# Mutating a helical minibinder against a TnsA endonuclease domain

A tyrosine on one of the target's strands offers a binder a broad aromatic face, with acidic side chains close by. The target is the TnsA endonuclease N-terminal domain-containing protein from Rhizobium meliloti, and the binder is a two-helix miniprotein of 69 residues. Nothing here was tested at the bench: all structures and effects on binding are computed.

Target sequence: MLEFRFALMLMADAEVVAIQDQPPAVRYRLPGETEYHLHTFDFLVTYRSGKRVYYECKAADQVEKENTEQIVDTIELHYLNGTADEAYVIDDDMVLPDMAENAEDIVEARKCRNDADCRAVLEFMQQHHEPISMDSVCDAFVDAGWARTALLNLIYDGLVEHLDPTRTFEDAPLVRTVFH

Starting binder: SAERRRKVRQLIKELNKEAKKIGAIYVALIKLAEEEGDEEAYAELTKRYAEAIDRFKALHKELWRLLYD

That tyrosine is target Y88, and in the starting model the binder's R5, V8 and L67 gathered around it. Binder helix 1 also faced the target's acidic E69, D73 and E76, while the end of helix 2 lay near target D13, E15 and Y47. Each round mutated the parent sequence, the leading design at that point, and was compared with it.

## Round 1: I12→L/Y68→H

I12→L/Y68→H was predicted to be neutral, and the parent sequence stayed. On helix 1, leucine touched target M94 as isoleucine had. At the end of helix 2, histidine kept the tyrosine's hydrogen bond to target D13 and its contact with E15 and Y47, though a backbone bond to S49 disappeared. Both replacements seem similar enough to do the same jobs.

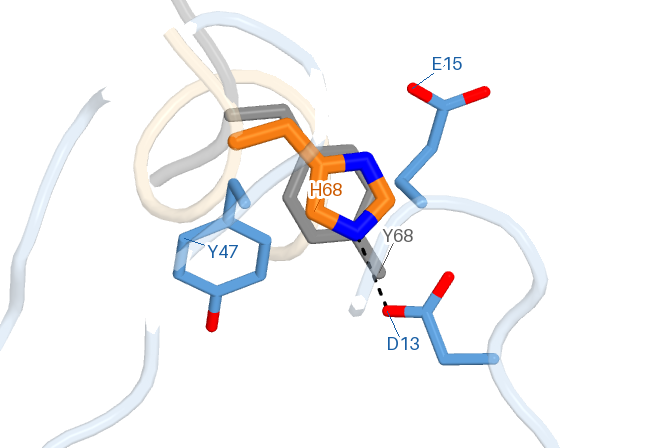
Y68→H beside target D13, E15 and Y47, with the old side chain in gray, the new one in orange and target residues in blue. Throughout, dashed lines are the polar contacts of just the one model drawn; some don't hold up in repeat predictions, and the text doesn't count them.

## Round 2: I22→S/F56→K/Y68→N

I22→S/F56→K/Y68→N ranked far lower, and the model could not place the binder reliably. I22 had only grazed the target, but F56, on helix 2, had rested against target M99, P165 and T166. Putting a charge on that largely nonpolar patch could be costly, as could shortening residue 68, but the effects cannot be separated.

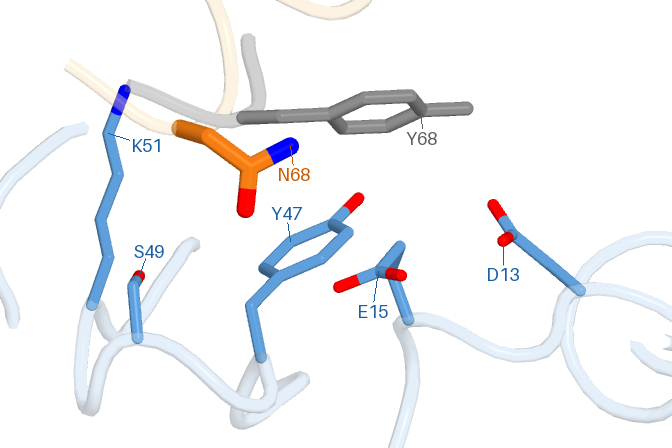
Y68→N with target D13, E15, Y47, S49 and K51.

## Round 3: Y49→N

Y49→N left the ranking essentially unchanged and was not kept. The helix 2 tyrosine had leaned on target D164 and hydrogen-bonded to it, whereas asparagine found no lasting partner. That bond apparently contributed little, perhaps because water serves an exposed aspartate about as well.

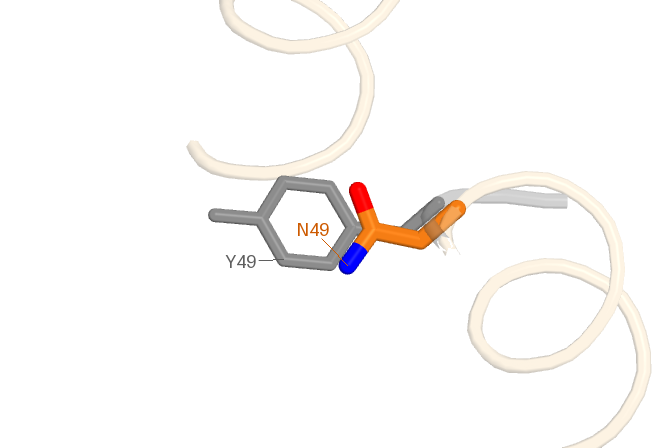
Y49→N, with the old binder laid onto the new pose and no target residue near enough to draw.

## Round 4: F56→Y/L67→F

F56→Y/L67→F outperformed the parent sequence in silico and replaced it. L67 had touched target Y88, and phenylalanine extended that contact to Y47 and V53 while keeping the backbone hydrogen bond to K51. Y56 stayed against target P165 and T166 but left M99. Fuller coverage of the hydrophobic strand surface is an attractive explanation, although either mutation could have contributed.

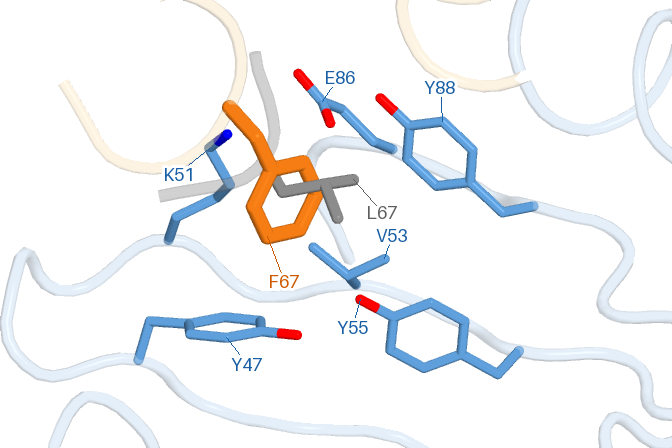
L67→F among target Y47, K51, V53, Y55 and Y88.

## Round 5: N16→K/Y56→M

The predicted effect of N16→K/Y56→M was strongly negative, with no dependable binding mode. N16, on helix 1, had hydrogen-bonded to the backbone of target D93 and M94, an arrangement suited to a short amide. Lysine may be too long for it, and methionine removed the ring that lay against target P165. Either change might be responsible.

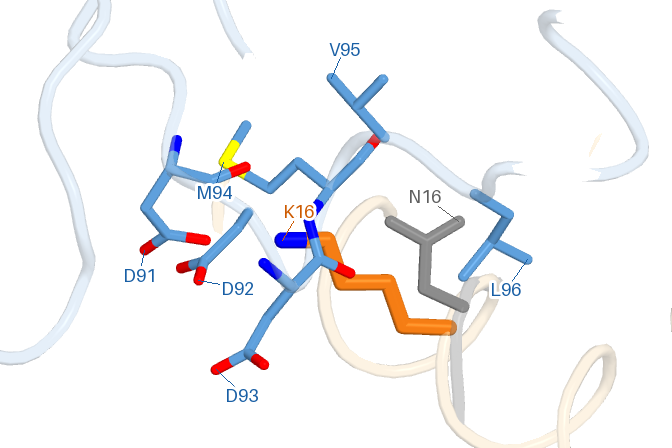
N16→K near target D93, M94 and L96, with the variant laid onto the earlier design's pose.

## Round 6: Y68→L

Y68→L was predicted to weaken binding and was dropped. Tyrosine had bonded to target D13 and lain against E15 and Y47, while leucine merely brushed S49 and K51. The binder's W64 picked up contact with Y47, evidently without making up the difference. A short, branched side chain seems unable to reach across this surface.

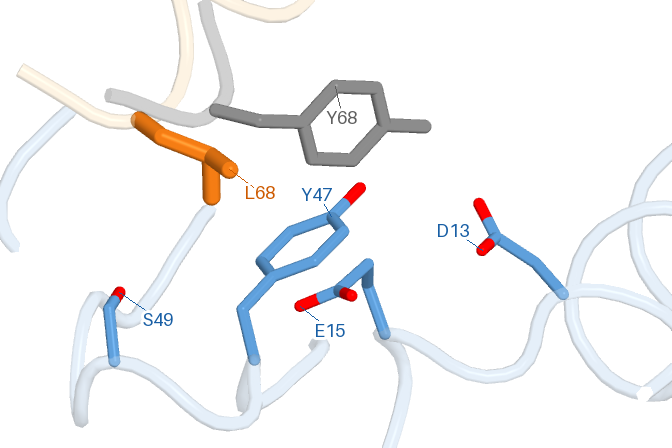
Y68→L with target D13, E15, Y47 and S49.

## Round 7: F67→A

F67→A proved highly deleterious in the prediction, leaving the binder's placement uncertain. Alanine could still offer a backbone hydrogen bond to target K51, but has no ring to cover Y47, V53 and Y88. This single mutation suggests that the side chain at 67 is a major anchor.

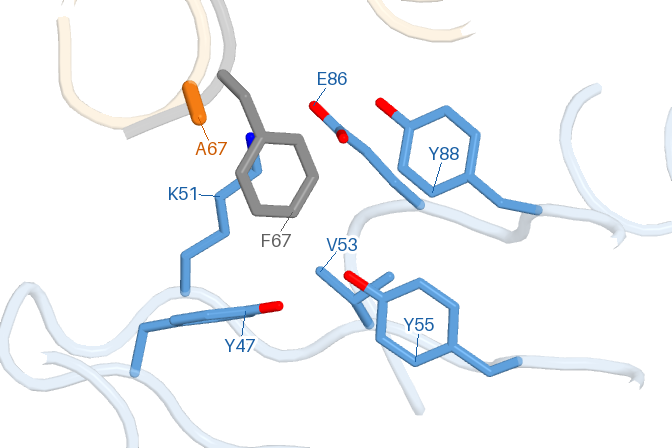
F67→A facing target Y47, V53 and Y88.

## Round 8: K13→R/F67→R

K13→R/F67→R underperformed badly in silico and gave no trustworthy complex. Arginine at 13 preserved the charge that had paired with target D91. At 67 it replaced a hydrophobic ring with a cation next to target K51, making that the likelier culprit, though it was not tested alone.

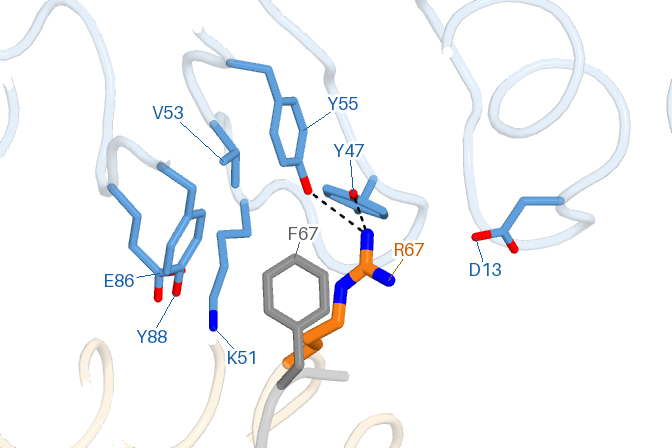
F67→R near target Y47, K51, V53, E86 and Y88.

## Round 9: N16→R/F67→M/Y68→L

N16→R/F67→M/Y68→L also ranked much lower, without a settled pose. Together the mutations removed the amide that bonded to the target backbone and both aromatic rings near the binder's tail. Leucine at 68 had already been unfavorable alone, so this says little about arginine or methionine individually.

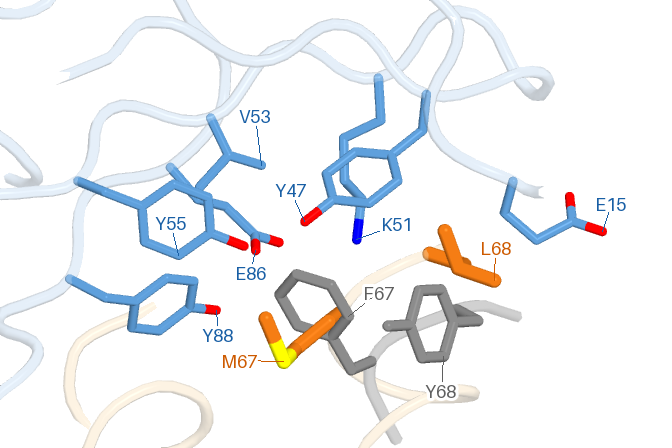
F67→M/Y68→L with target E15, Y47, V53 and Y88.

## Round 10: R5→A

R5→A was predicted to weaken binding sharply, and no convincing complex emerged. In the parent sequence, R5 reached from the start of helix 1 to form a salt bridge with target E76. Alanine has neither the charge nor the length, and this acidic helix probably needs a cation opposite it.

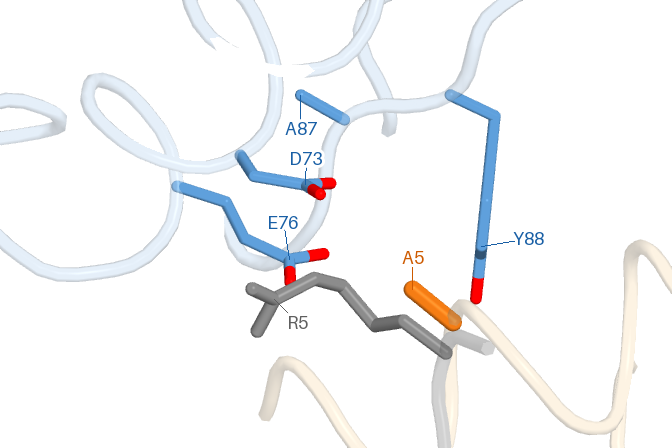
R5→A opposite target D73, E76, A87 and Y88.

## Round 11: Y68→F

Y68→F ranked higher and became the parent sequence. Removing the hydroxyl cost the hydrogen bond to target D13, but the ring remained against E15 and Y47. Contacts also shifted far away, where binder R5 gained a salt bridge to target D73 and R9 lost one. The D13 bond was evidently dispensable, though the local contacts do not explain the gain.

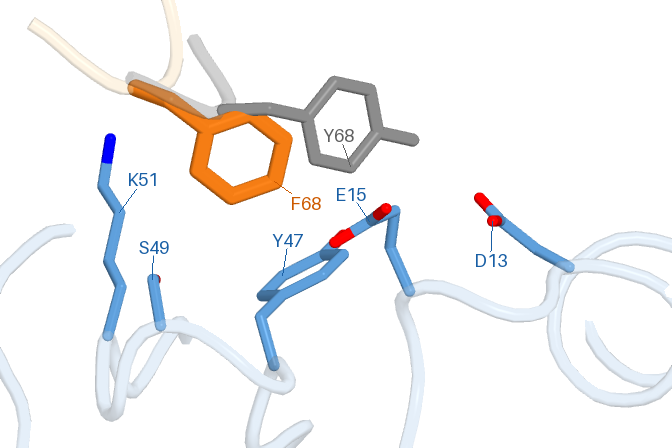
Y68→F beside target D13, E15 and Y47.

## Round 12: Y56→F

For Y56→F the predicted effect was large and negative, and the binder lost its well-defined position. Y56 had rested on target P165 with no hydrogen bond evident, so the contacts do not show why its hydroxyl mattered. The starting design had tolerated phenylalanine here, which suggests that the preference depends on the rest of the sequence.

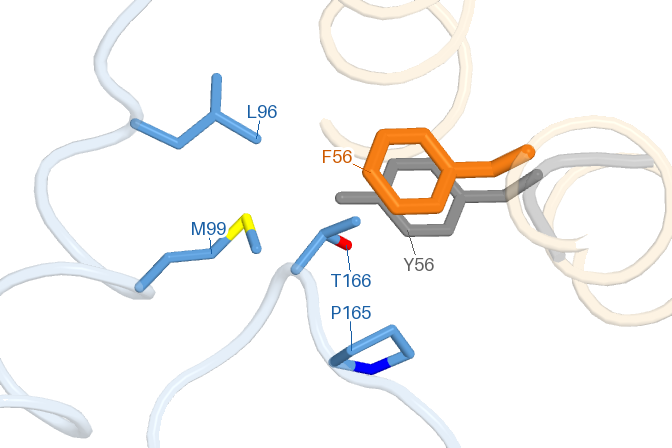
Y56→F near target L96, M99, P165 and T166.

## Round 13: N16→E

N16→E fell far below the parent sequence in the ranking, with no reliable docking. Asparagine had hydrogen-bonded to the backbone of target D93 and touched M94 and L96. Glutamate cannot donate a hydrogen bond and brings negative charge toward an already acidic stretch. Its extra length may matter too, since the lysine and arginine tried here were also longer than asparagine.

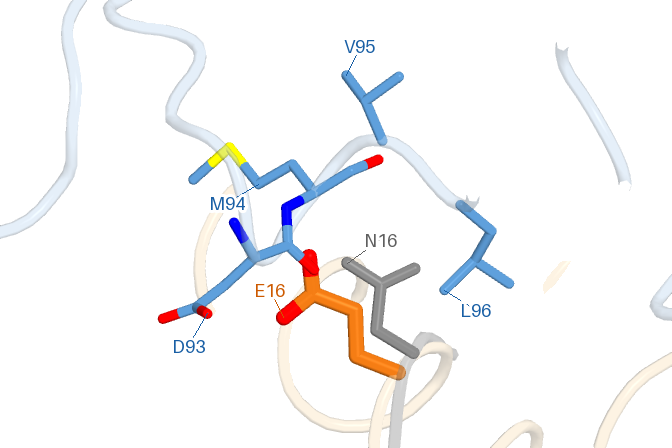
N16→E near target D93, M94 and L96, with the variant laid onto the earlier design's pose.

## Round 14: R9→P/K57→F/F67→L

R9→P/K57→F/F67→L was predicted to be severely deleterious and yielded no credible pose. Binder R9 had formed salt bridges with target E69 and D91, and K57 with E161. Both charges went, proline probably disturbed helix 1, and residue 67 returned to the smaller leucine of the starting design. No one change can be singled out.

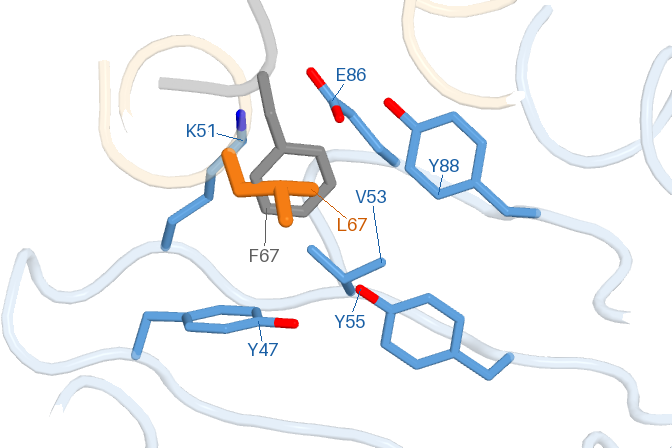
F67→L with target Y47, K51, V53 and Y88.

## Round 15: F67→W

F67→W underperformed by a wide margin in silico, its position on the target unresolved. Phenylalanine had fitted against target Y47, K51 and Y88. Tryptophan is also aromatic, but its larger ring system may not fit there, so shape appears to matter along with hydrophobicity.

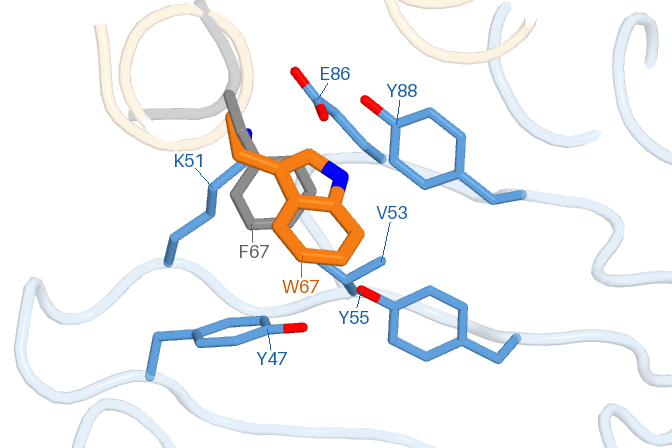
F67→W among target Y47, K51, V53 and Y88, with the variant laid onto the earlier design's pose.

## Round 16: R5→K/Q10→E/F68→R

R5→K/Q10→E/F68→R was predicted to strengthen binding greatly and was adopted. K5 retained the salt bridges to target D73 and E76, the contact with Y88 and the hydrogen bond to the backbone of A87. Neither Q10 nor E10 engaged the target consistently.

R68 lay against target E15 and Y47 as phenylalanine had, and added a salt bridge to D13 and a backbone bond to S49. Arginine plausibly suits this spot because it combines reach, a flat end group and a charge opposite to its acidic neighbors. Still, the gain belongs to all three mutations together.

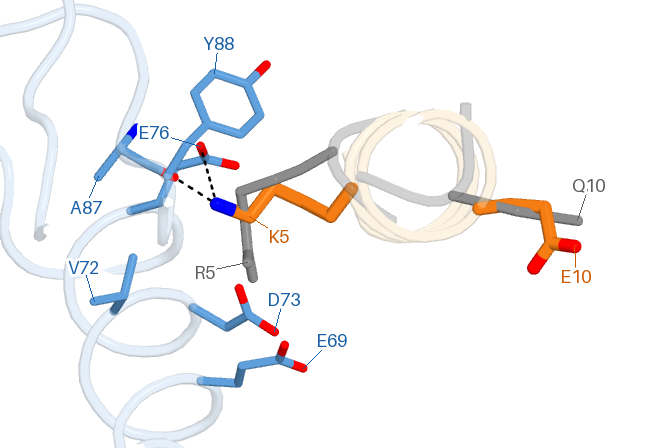
R5→K/Q10→E with target E69, D73, E76, A87 and Y88.

## The final design

The round 16 design was the best overall, ranking far above the start with a confidently modelled interface. It carried R5→K/Q10→E/F56→Y/L67→F/Y68→R.

Final binder: SAERKRKVRELIKELNKEAKKIGAIYVALIKLAEEEGDEEAYAELTKRYAEAIDRYKALHKELWRLFRD

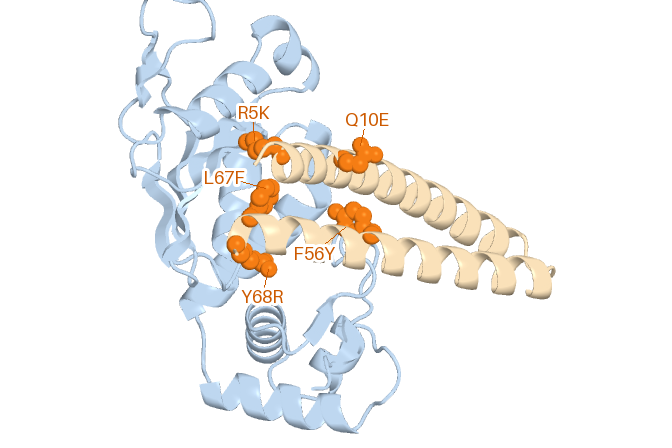
The final complex, with the target in pale blue, the binder in pale orange and side chains that differ from the start as orange spheres.

## What this target wants from a binder

The predictions favor a hydrophobic anchor at binder position 67, where phenylalanine finally sat against target Y55, Y88, I90 and M94. Alanine and tryptophan were both strongly disfavored there. Position 68 appears to need a ring or a long side chain that reaches target E15 and Y47, with arginine also able to pair with D13. Leucine is best avoided.

On helix 1, the models favor lysine or arginine at position 5, opposite target D73 and E76, with binder R4 and R9 adding salt bridges nearby. At 16 they favor keeping the small, neutral asparagine, as every design with a longer, charged residue there ranked far lower.

Position 56, against target P165, favored tyrosine in the later designs, where even phenylalanine was a poor substitute. Positions 12 and 49 looked more forgiving. The changes to avoid, according to these predictions, are removing the charge at 5, placing an acid at 16, and greatly shrinking or enlarging the ring at 67.